# Binding a helix and strand surface on 4a-hydroxytetrahydrobiopterin dehydratase

This site on 4a-hydroxytetrahydrobiopterin dehydratase mixes aromatic and aliphatic side chains with charged groups and the polar backbone of a strand. A binder faces the problem of covering the oily parts while providing partners for any polar groups it cuts off from water.

Target sequence: MRTVSRRLLSTTARLLTEEQRRQLPSAWKAVDGRDAIQRQFVFQDFNTAFGFMTRVALLAETMNHHPEWFNVYNRVDITLTTHDCKGLSTNDLAMANAIDKFAEAHV

Starting design, a 79-residue minibinder: MELSDEELMKEIAKLLKEIFKSYKLKIEINSEGFEFRIEKDGSKFYIFFKKDDEKGKEEMKKLYEILSKDLEEHKELLN

This is the structural model for those sequences.
């Protein structure tokens, strides 16, 4: 599951259109005062939370797009935004969807 | 075959460096255990494992297995 054609390899940072914003996963909440989204994930224990973080970290390296995130034991707080366009981009949308799938796999 | 606490810590550090290669990894070893700090642009993660402790050793082994598996799966996806 690799190729330059994967949707997760977008390299151009463009602000999301209104249509794309409607596609943002509902579990991710808007951040007051910023064009950013965030979600809190809670897992059974530290190891499960860190395994999830490992998948996110590996994705971030592949996309060259890194979240703002924190971990406290079994909780992981992730905020997504794109500094280059000072708001939400297609990279943020793609990453939010991928992160949600990682969370489902690491219940 | 079971690694010592220090050997397992070193293996975990190698995996963390590869997984979080764009992050700054700092390791502190003291009489109580091993602390890992992983930092990038305001994002900070702390991991502490108590050494000379069965439960701490078990937690390190579980983390090593998770990191190894996730890194291997990621490398397969890149191929």
């Amino acid at each position: 599951m690799r190729t330059v054609s994967r949707r997760l390899l977008s390299t151009t940072a463009r602000l999301l259109t209104e249509e794309q914003r409607r596609q943002l996963p509902s579990a991710w909440k808007a951040v007051d005062g910023r064009d950013a989204i965030q979600r809190q994930f809670v897992f059974q224990d530290f190891n499960t939370a860190f395994g999830f973080m490992t998948r996110v970290a590996l994705l971030a390296e592949t996309m060259n797009h890194h979240p703002e995130w924190f971990n406290v034991y079994n909780r992981v707080d992730i905020t997504l935004t794109t500094h280059d366009c000072k708001g939400l981009s297609t990279n943020d949308l793609a990453m939010a969807n991928a992160i949600d799938k990682f969370a489902e796999a690491h219940v | 075959m079971e690694l010592s606490d220090e050997e397992l810590m070193k293996e975990i550090a190698k995996l963390l460096k590869e997984i979080f290669k764009s992050y700054k990894l700092k390791i502190e070893i003291n009489s109580e255990g091993f602390e890992f700090r992983i930092e990038k642009d305001g994002s900070k993660f702390y991991i502490f494992f108590k050494k000379d402790d069965e439960k701490g050793k078990e937690e390190m082994k579980k983390l090593y297995e998770i990191l190894s598996k996730d890194l291997e799966e990621h490398k397969e996806l890149l191929n």

The site spans a target helix bearing Phe50, Thr54, Arg55, Leu58 and Glu61, and a strand bearing Trp69. All structures and binding effects described here are inferred by computation, and none has been measured. Each trial makes one replacement in the best design so far and is compared with that design; a replacement is carried forward only where stated.

## The central face and its borders

Trial 1. Binder Lys44, on the third strand, only grazes target Trp69. What does K44F do?

Result: Predicted binding is essentially unchanged. The ring brushes target Trp69, Phe70 and Asn71, probably burying too little surface to matter.

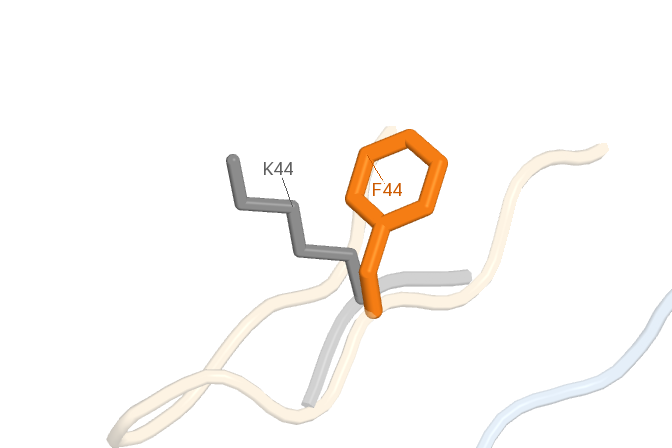
K44F, with no target residue near enough to draw; close-ups show the old side chain in gray, the new in orange and target residues in blue. The close-ups each come from a single predicted structure, whose polar contacts are dashed; the discussion ignores those that don't recur across predictions.

Trial 2. Leu16, in the binder's first helix, rests against target Phe50. How does L16F fare?

Result: The modelled interface deteriorates, and the variant cannot be placed reliably. Aromatic rings can pack well together, but this space may suit only the smaller, more adaptable leucine.

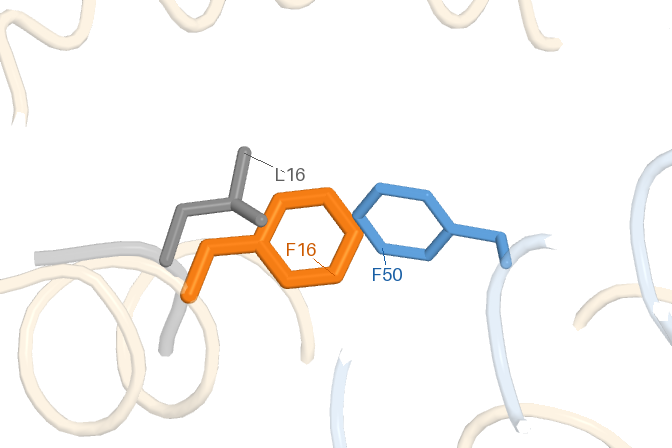
L16F beside target Phe50.

Trial 3. Binder Ile19, in the same helix, lies against target Thr54 and Leu58. What follows from I19W?

Result: Predicted binding is reduced. No dependable binding arrangement emerges, perhaps because the bulky indole cannot fit where isoleucine meets the target helix.

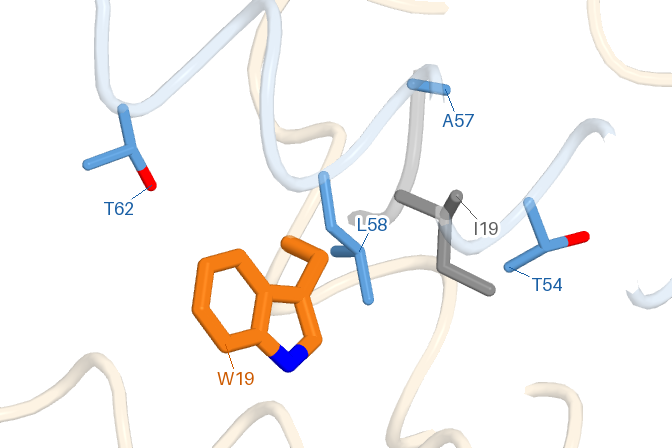
I19W with target Thr54, Ala57, Leu58 and Thr62.

Trial 4. Binder loop residue Ser22 hydrogen-bonds to target Glu61 through both backbone and side chain. What is the effect of S22A?

Result: The calculation disfavors it and leaves the binder's placement uncertain. Alanine lacks the hydroxyl, which likely helps the backbone hold the target's carboxylate.

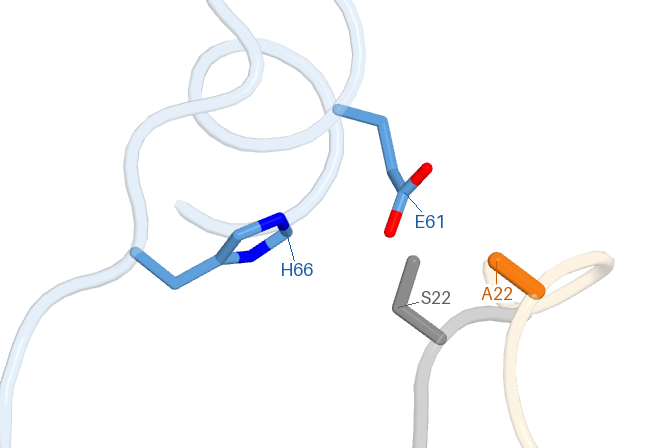
S22A near target Glu61 and His66.

## Along the binder's second helix and third strand

Trial 5. Lys62, in the binder's second helix, makes only glancing contact with target Asn47. Does K62S change anything?

Result: The modelled interaction stays about as strong. Serine forms a hydrogen bond to target Asn47, but an exposed bond may gain little over bonding to water.

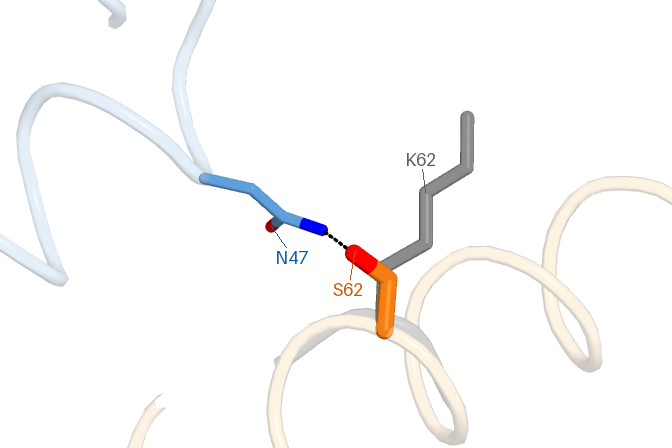
K62S beside target Asn47.

Trial 6. The binder's next residue, Leu63, sits against target Phe50. What happens with L63M?

Result: Predicted binding holds roughly steady. Methionine keeps that contact and also reaches target Phe46; the cost of ordering a flexible chain may offset the extra packing.

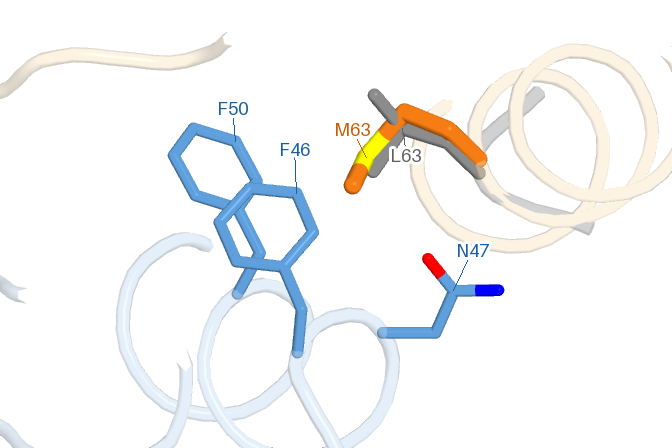
L63M with target Phe46, Asn47 and Phe50.

Trial 7. Farther along the helix, binder His74 leans on target Leu58 and hydrogen-bonds to target Thr62. How does H74L compare?

Result: This replacement is predicted to diminish binding, and it yields no trustworthy complex. Leucine offers nonpolar surface but no side-chain hydrogen bond, suggesting that histidine's polar role matters.

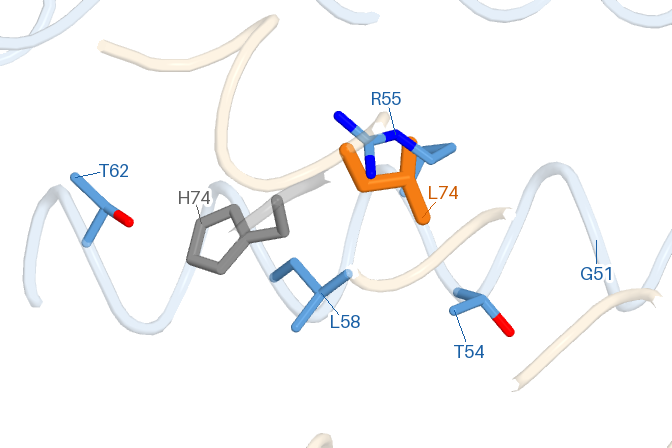
H74L laid onto the earlier design's pose, with target Thr54, Arg55, Leu58 and Thr62.

Trial 8. Phe45, on the binder's third strand, nestles among target Met53, Trp69 and Asn71. What does F45Y bring?

Result: The modelled interaction gets weaker, with no well-defined bound position. Tyrosine adds only a hydroxyl, which may crowd the site or be buried without a partner.

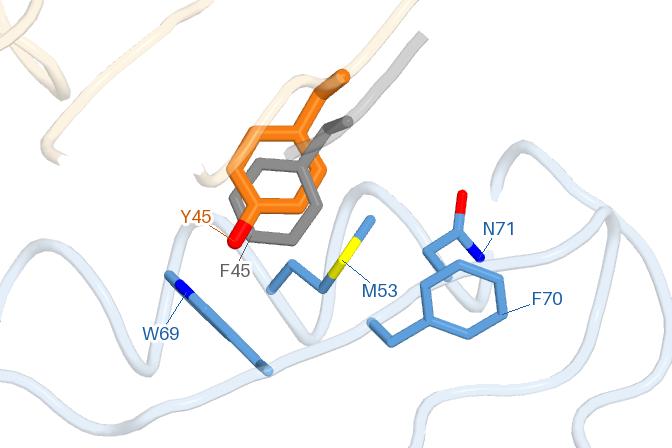
F45Y among target Met53, Trp69, Phe70 and Asn71.

Trial 9. Binder Leu77, near the end of the second helix, has no lasting target contact. What comes of L77I?

Result: Predicted binding is about the same. Isoleucine also fails to engage the target, so this small change of shape probably falls outside the interface.

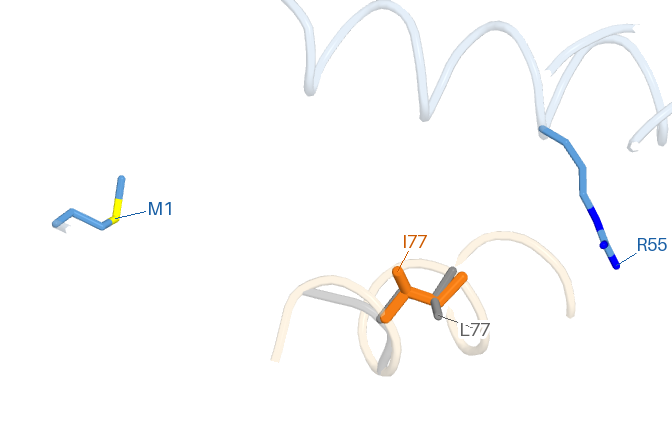
L77I with target Met1 and Arg55.

## The binder's loops and the target's strand

Trial 10. Binder Ser22 holds target Glu61 through hydrogen bonds. How does S22K, placing a positive charge there, turn out?

Result: The modelled interface deteriorates, and the docking becomes uncertain. Lysine could in principle pair with glutamate, but this trial and S22A together suggest that the loop depends on a short, well-placed hydroxyl.

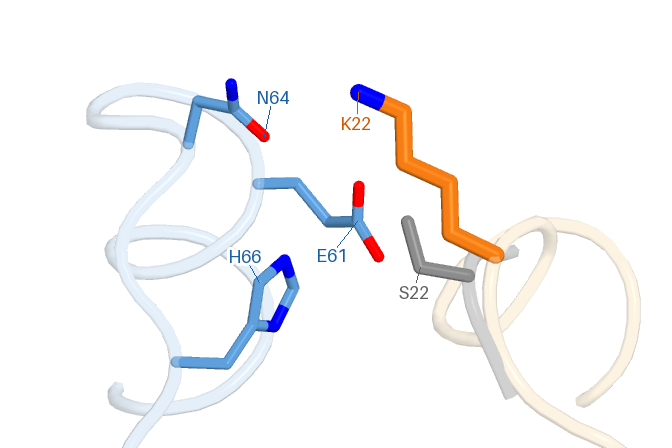
S22K laid onto the earlier design's pose, near target Glu61, Asn64 and His66.

Trial 11. Binder Gly42, in the loop before the third strand, scarcely meets target Phe70. What does G42K do?

Result: Predicted binding is improved, and G42K joins the best design so far. Lysine makes faint contact with target Glu68. Charge attraction or a less flexible loop could contribute, but so light a contact does not settle the cause.

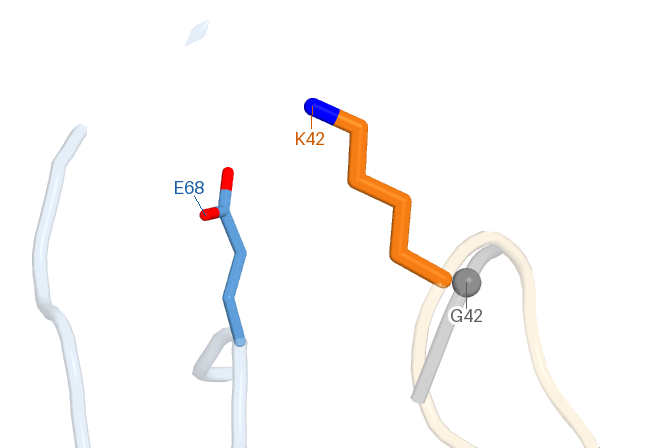
G42K beside target Glu68.

Trial 12. Binder loop residue Tyr23 hydrogen-bonds to target Trp69. What is the effect of Y23T?

Result: The modelled interaction gets far weaker, and no reliable complex is found. Threonine also has a hydroxyl, but it probably cannot span the distance or fill the space that tyrosine does.

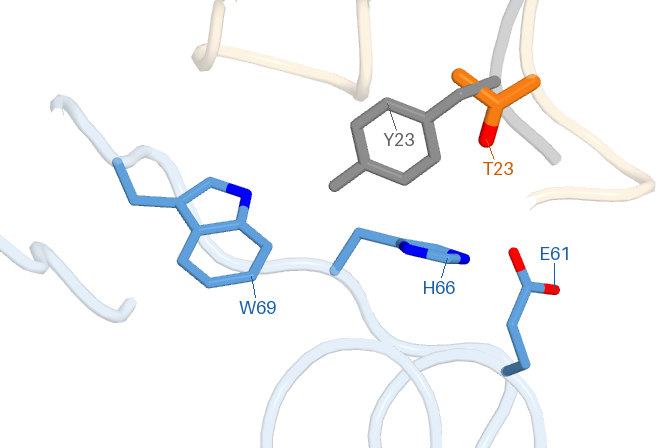
Y23T laid onto the earlier design's pose, with target Glu61, His66 and Trp69.

Trial 13. Binder Phe45 presses against target Met53, Trp69 and Asn71. How does the design respond to F45A?

Result: Predicted binding is reduced. Alanine only skims target Phe50 and Met53. New hydrogen bonds to target Trp69, from binder Ser43 and the backbone of binder Lys44, do not compensate. Alongside F45Y, this points to a need for a large, wholly nonpolar side chain.

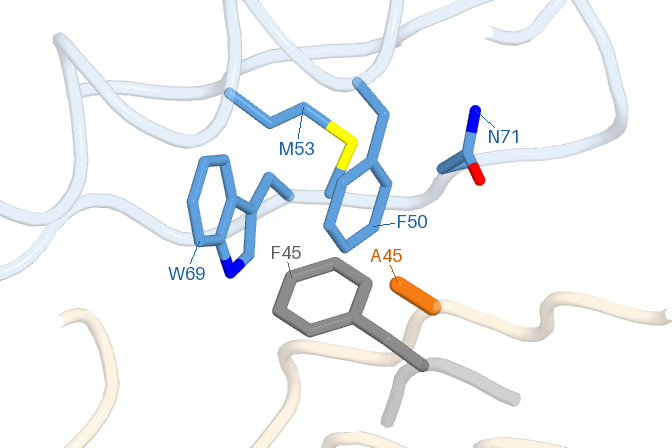
F45A with target Phe50, Met53, Trp69 and Asn71.

Trial 14. In the best design so far, binder Lys44 has no persistent contact with the target. Does K44R make a difference?

Result: The calculation has no clear preference. Arginine lightly touches target Trp69, Phe70 and Asn71, as phenylalanine does, so this side chain appears peripheral.

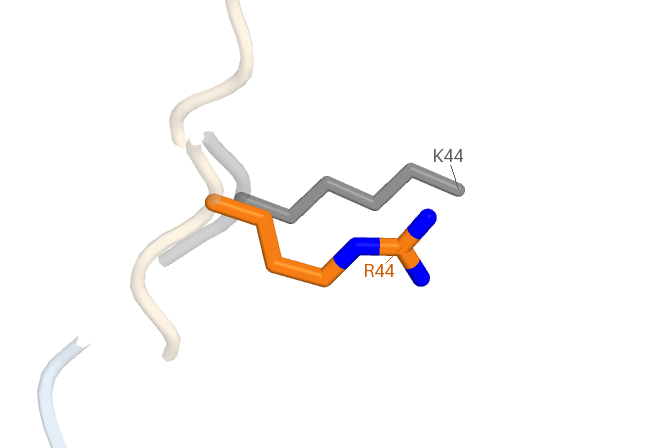
K44R, with no target residue close enough to draw.

Trial 15. Lys40, on the binder's second strand, lies against target His66. What happens with K40L?

Result: Predicted binding is effectively unchanged. Leucine keeps the same contact, suggesting that lysine contributes through its hydrocarbon stem more than its charge.

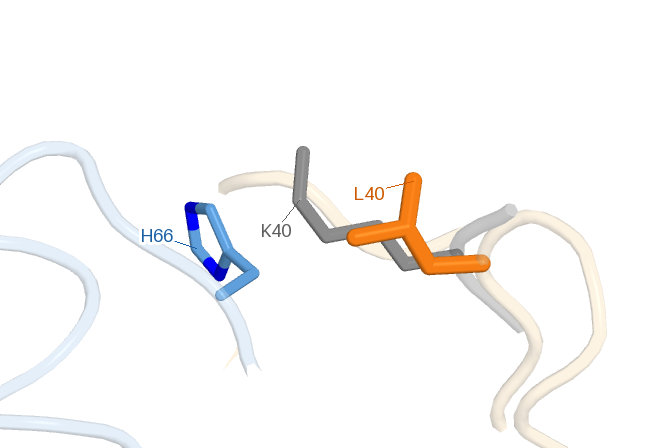
K40L beside target His66.

## The helical face and the interface margins

Trial 16. Binder Ile19 covers target Thr54 and Leu58. How does I19M fare?

Result: Methionine is disfavored by the calculation, which cannot settle on a bound arrangement. Since tryptophan also loses here, isoleucine's compact, branched shape seems to matter beyond its hydrophobicity.

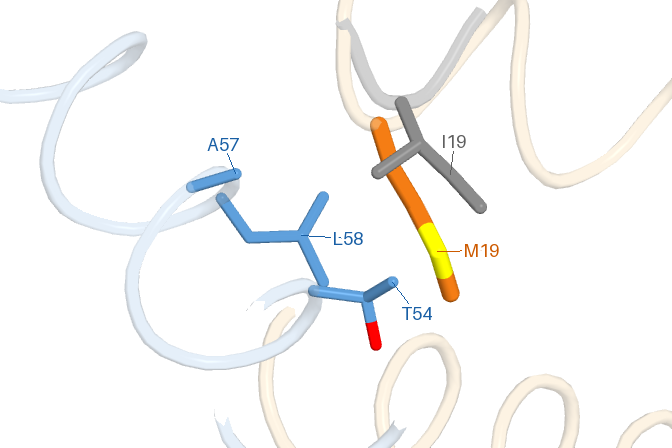
I19M with target Thr54, Ala57 and Leu58.

Trial 17. Ser43, on the binder's third strand, sits against target Trp69 and hydrogen-bonds to its backbone. What follows from S43Y?

Result: It is predicted to diminish binding, and the binder's position becomes doubtful. Tyrosine carries its hydroxyl much farther out, likely losing the backbone bond while crowding the target strand.

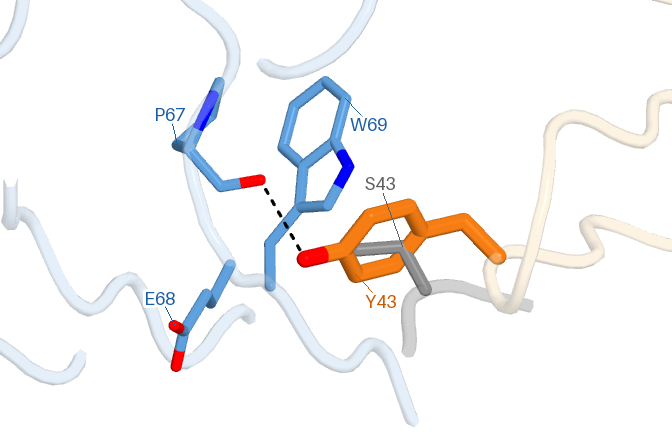
S43Y near target Pro67, Glu68 and Trp69.

Trial 18. Asp70, in the binder's second helix, contacts target Thr54 and Arg55 and forms a salt bridge with the latter. What does D70N do?

Result: The modelled interface improves greatly, and D70N is carried forward. Asparagine hydrogen-bonds to the backbone of target Gly51 and to target Thr54 and Arg55, while still resting against the arginine. Its amide can donate as well as accept hydrogen bonds and is cheaper to remove from water than a carboxylate, which plausibly outweighs the lost salt bridge.

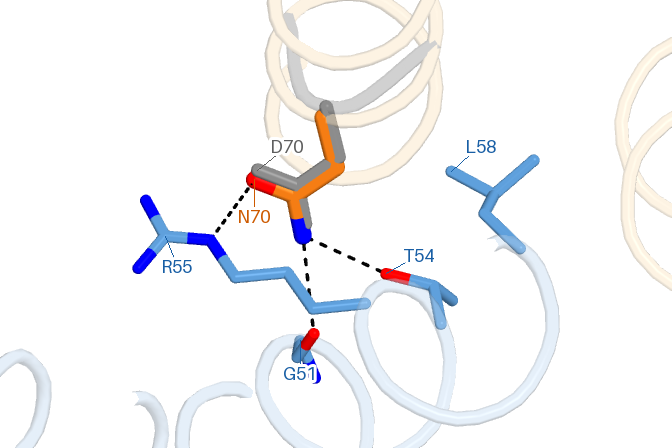
D70N with target Gly51, Thr54, Arg55 and Leu58.

Trial 19. Binder Gly56, early in the second helix, makes no sustained target contact. What comes of G56E?

Result: G56E is predicted to boost binding and is kept, although glutamate has no stable target contact either. Elsewhere, binder Glu59 gains backbone and side-chain hydrogen bonds to target Asn47, and binder Leu63 settles against that residue, while binder Glu73 loses a salt bridge to target Arg55. The effect appears indirect: glutamate suits helices better than glycine and may steady this segment.

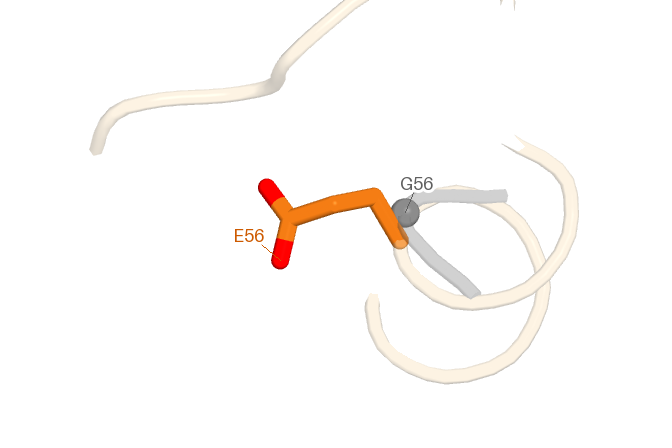
G56E, with no target residue close enough to draw.

## What the target wants from a binder

The best design overall combines G42K, D70N and G56E. Its predicted binding is much improved over the start, and its interface is modelled with confidence.

Final sequence: MELSDEELMKEIAKLLKEIFKSYKLKIEINSEGFEFRIEKDKSKFYIFFKKDDEKEKEEMKKLYEILSKNLEEHKELLN

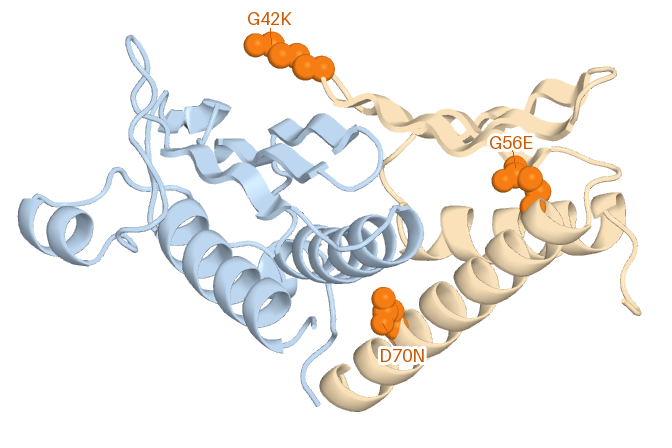
The whole final complex, with the target pale blue, the binder pale orange and the side chains from G42K, D70N and G56E as orange spheres.

The predictions favor a closely fitted nonpolar center: binder Leu16 on target Phe50, branched Ile19 on target Thr54 and Leu58, and the plain ring of Phe45 on target Met53 and Trp69. Added bulk is disfavored at each, as are methionine at position 19 and alanine at 45. Binder Phe20, Ile47 and Leu67 also cover target Phe50, though no trial tests them.

Around that center, the calculation favors polar groups of the proper reach: binder Ser22 for target Glu61, Tyr23 for target Trp69, Ser43 for that tryptophan's backbone, and His74 for target Thr62. Removing these groups or changing their length is best avoided. The largest predicted gain comes from a neutral amide at binder position 70, facing target Gly51, Thr54 and Arg55. There, as at position 22, simply opposing the target's charge is the poorer choice.

Binder positions 40, 44, 62, 63 and 77 tolerate the replacements tried. The predictions also favor binder Lys42 and Glu56 over glycine, even though Lys42 ends up near the like charge of target Arg34, perhaps because a steadier binder presents its nonpolar center and polar rim more precisely.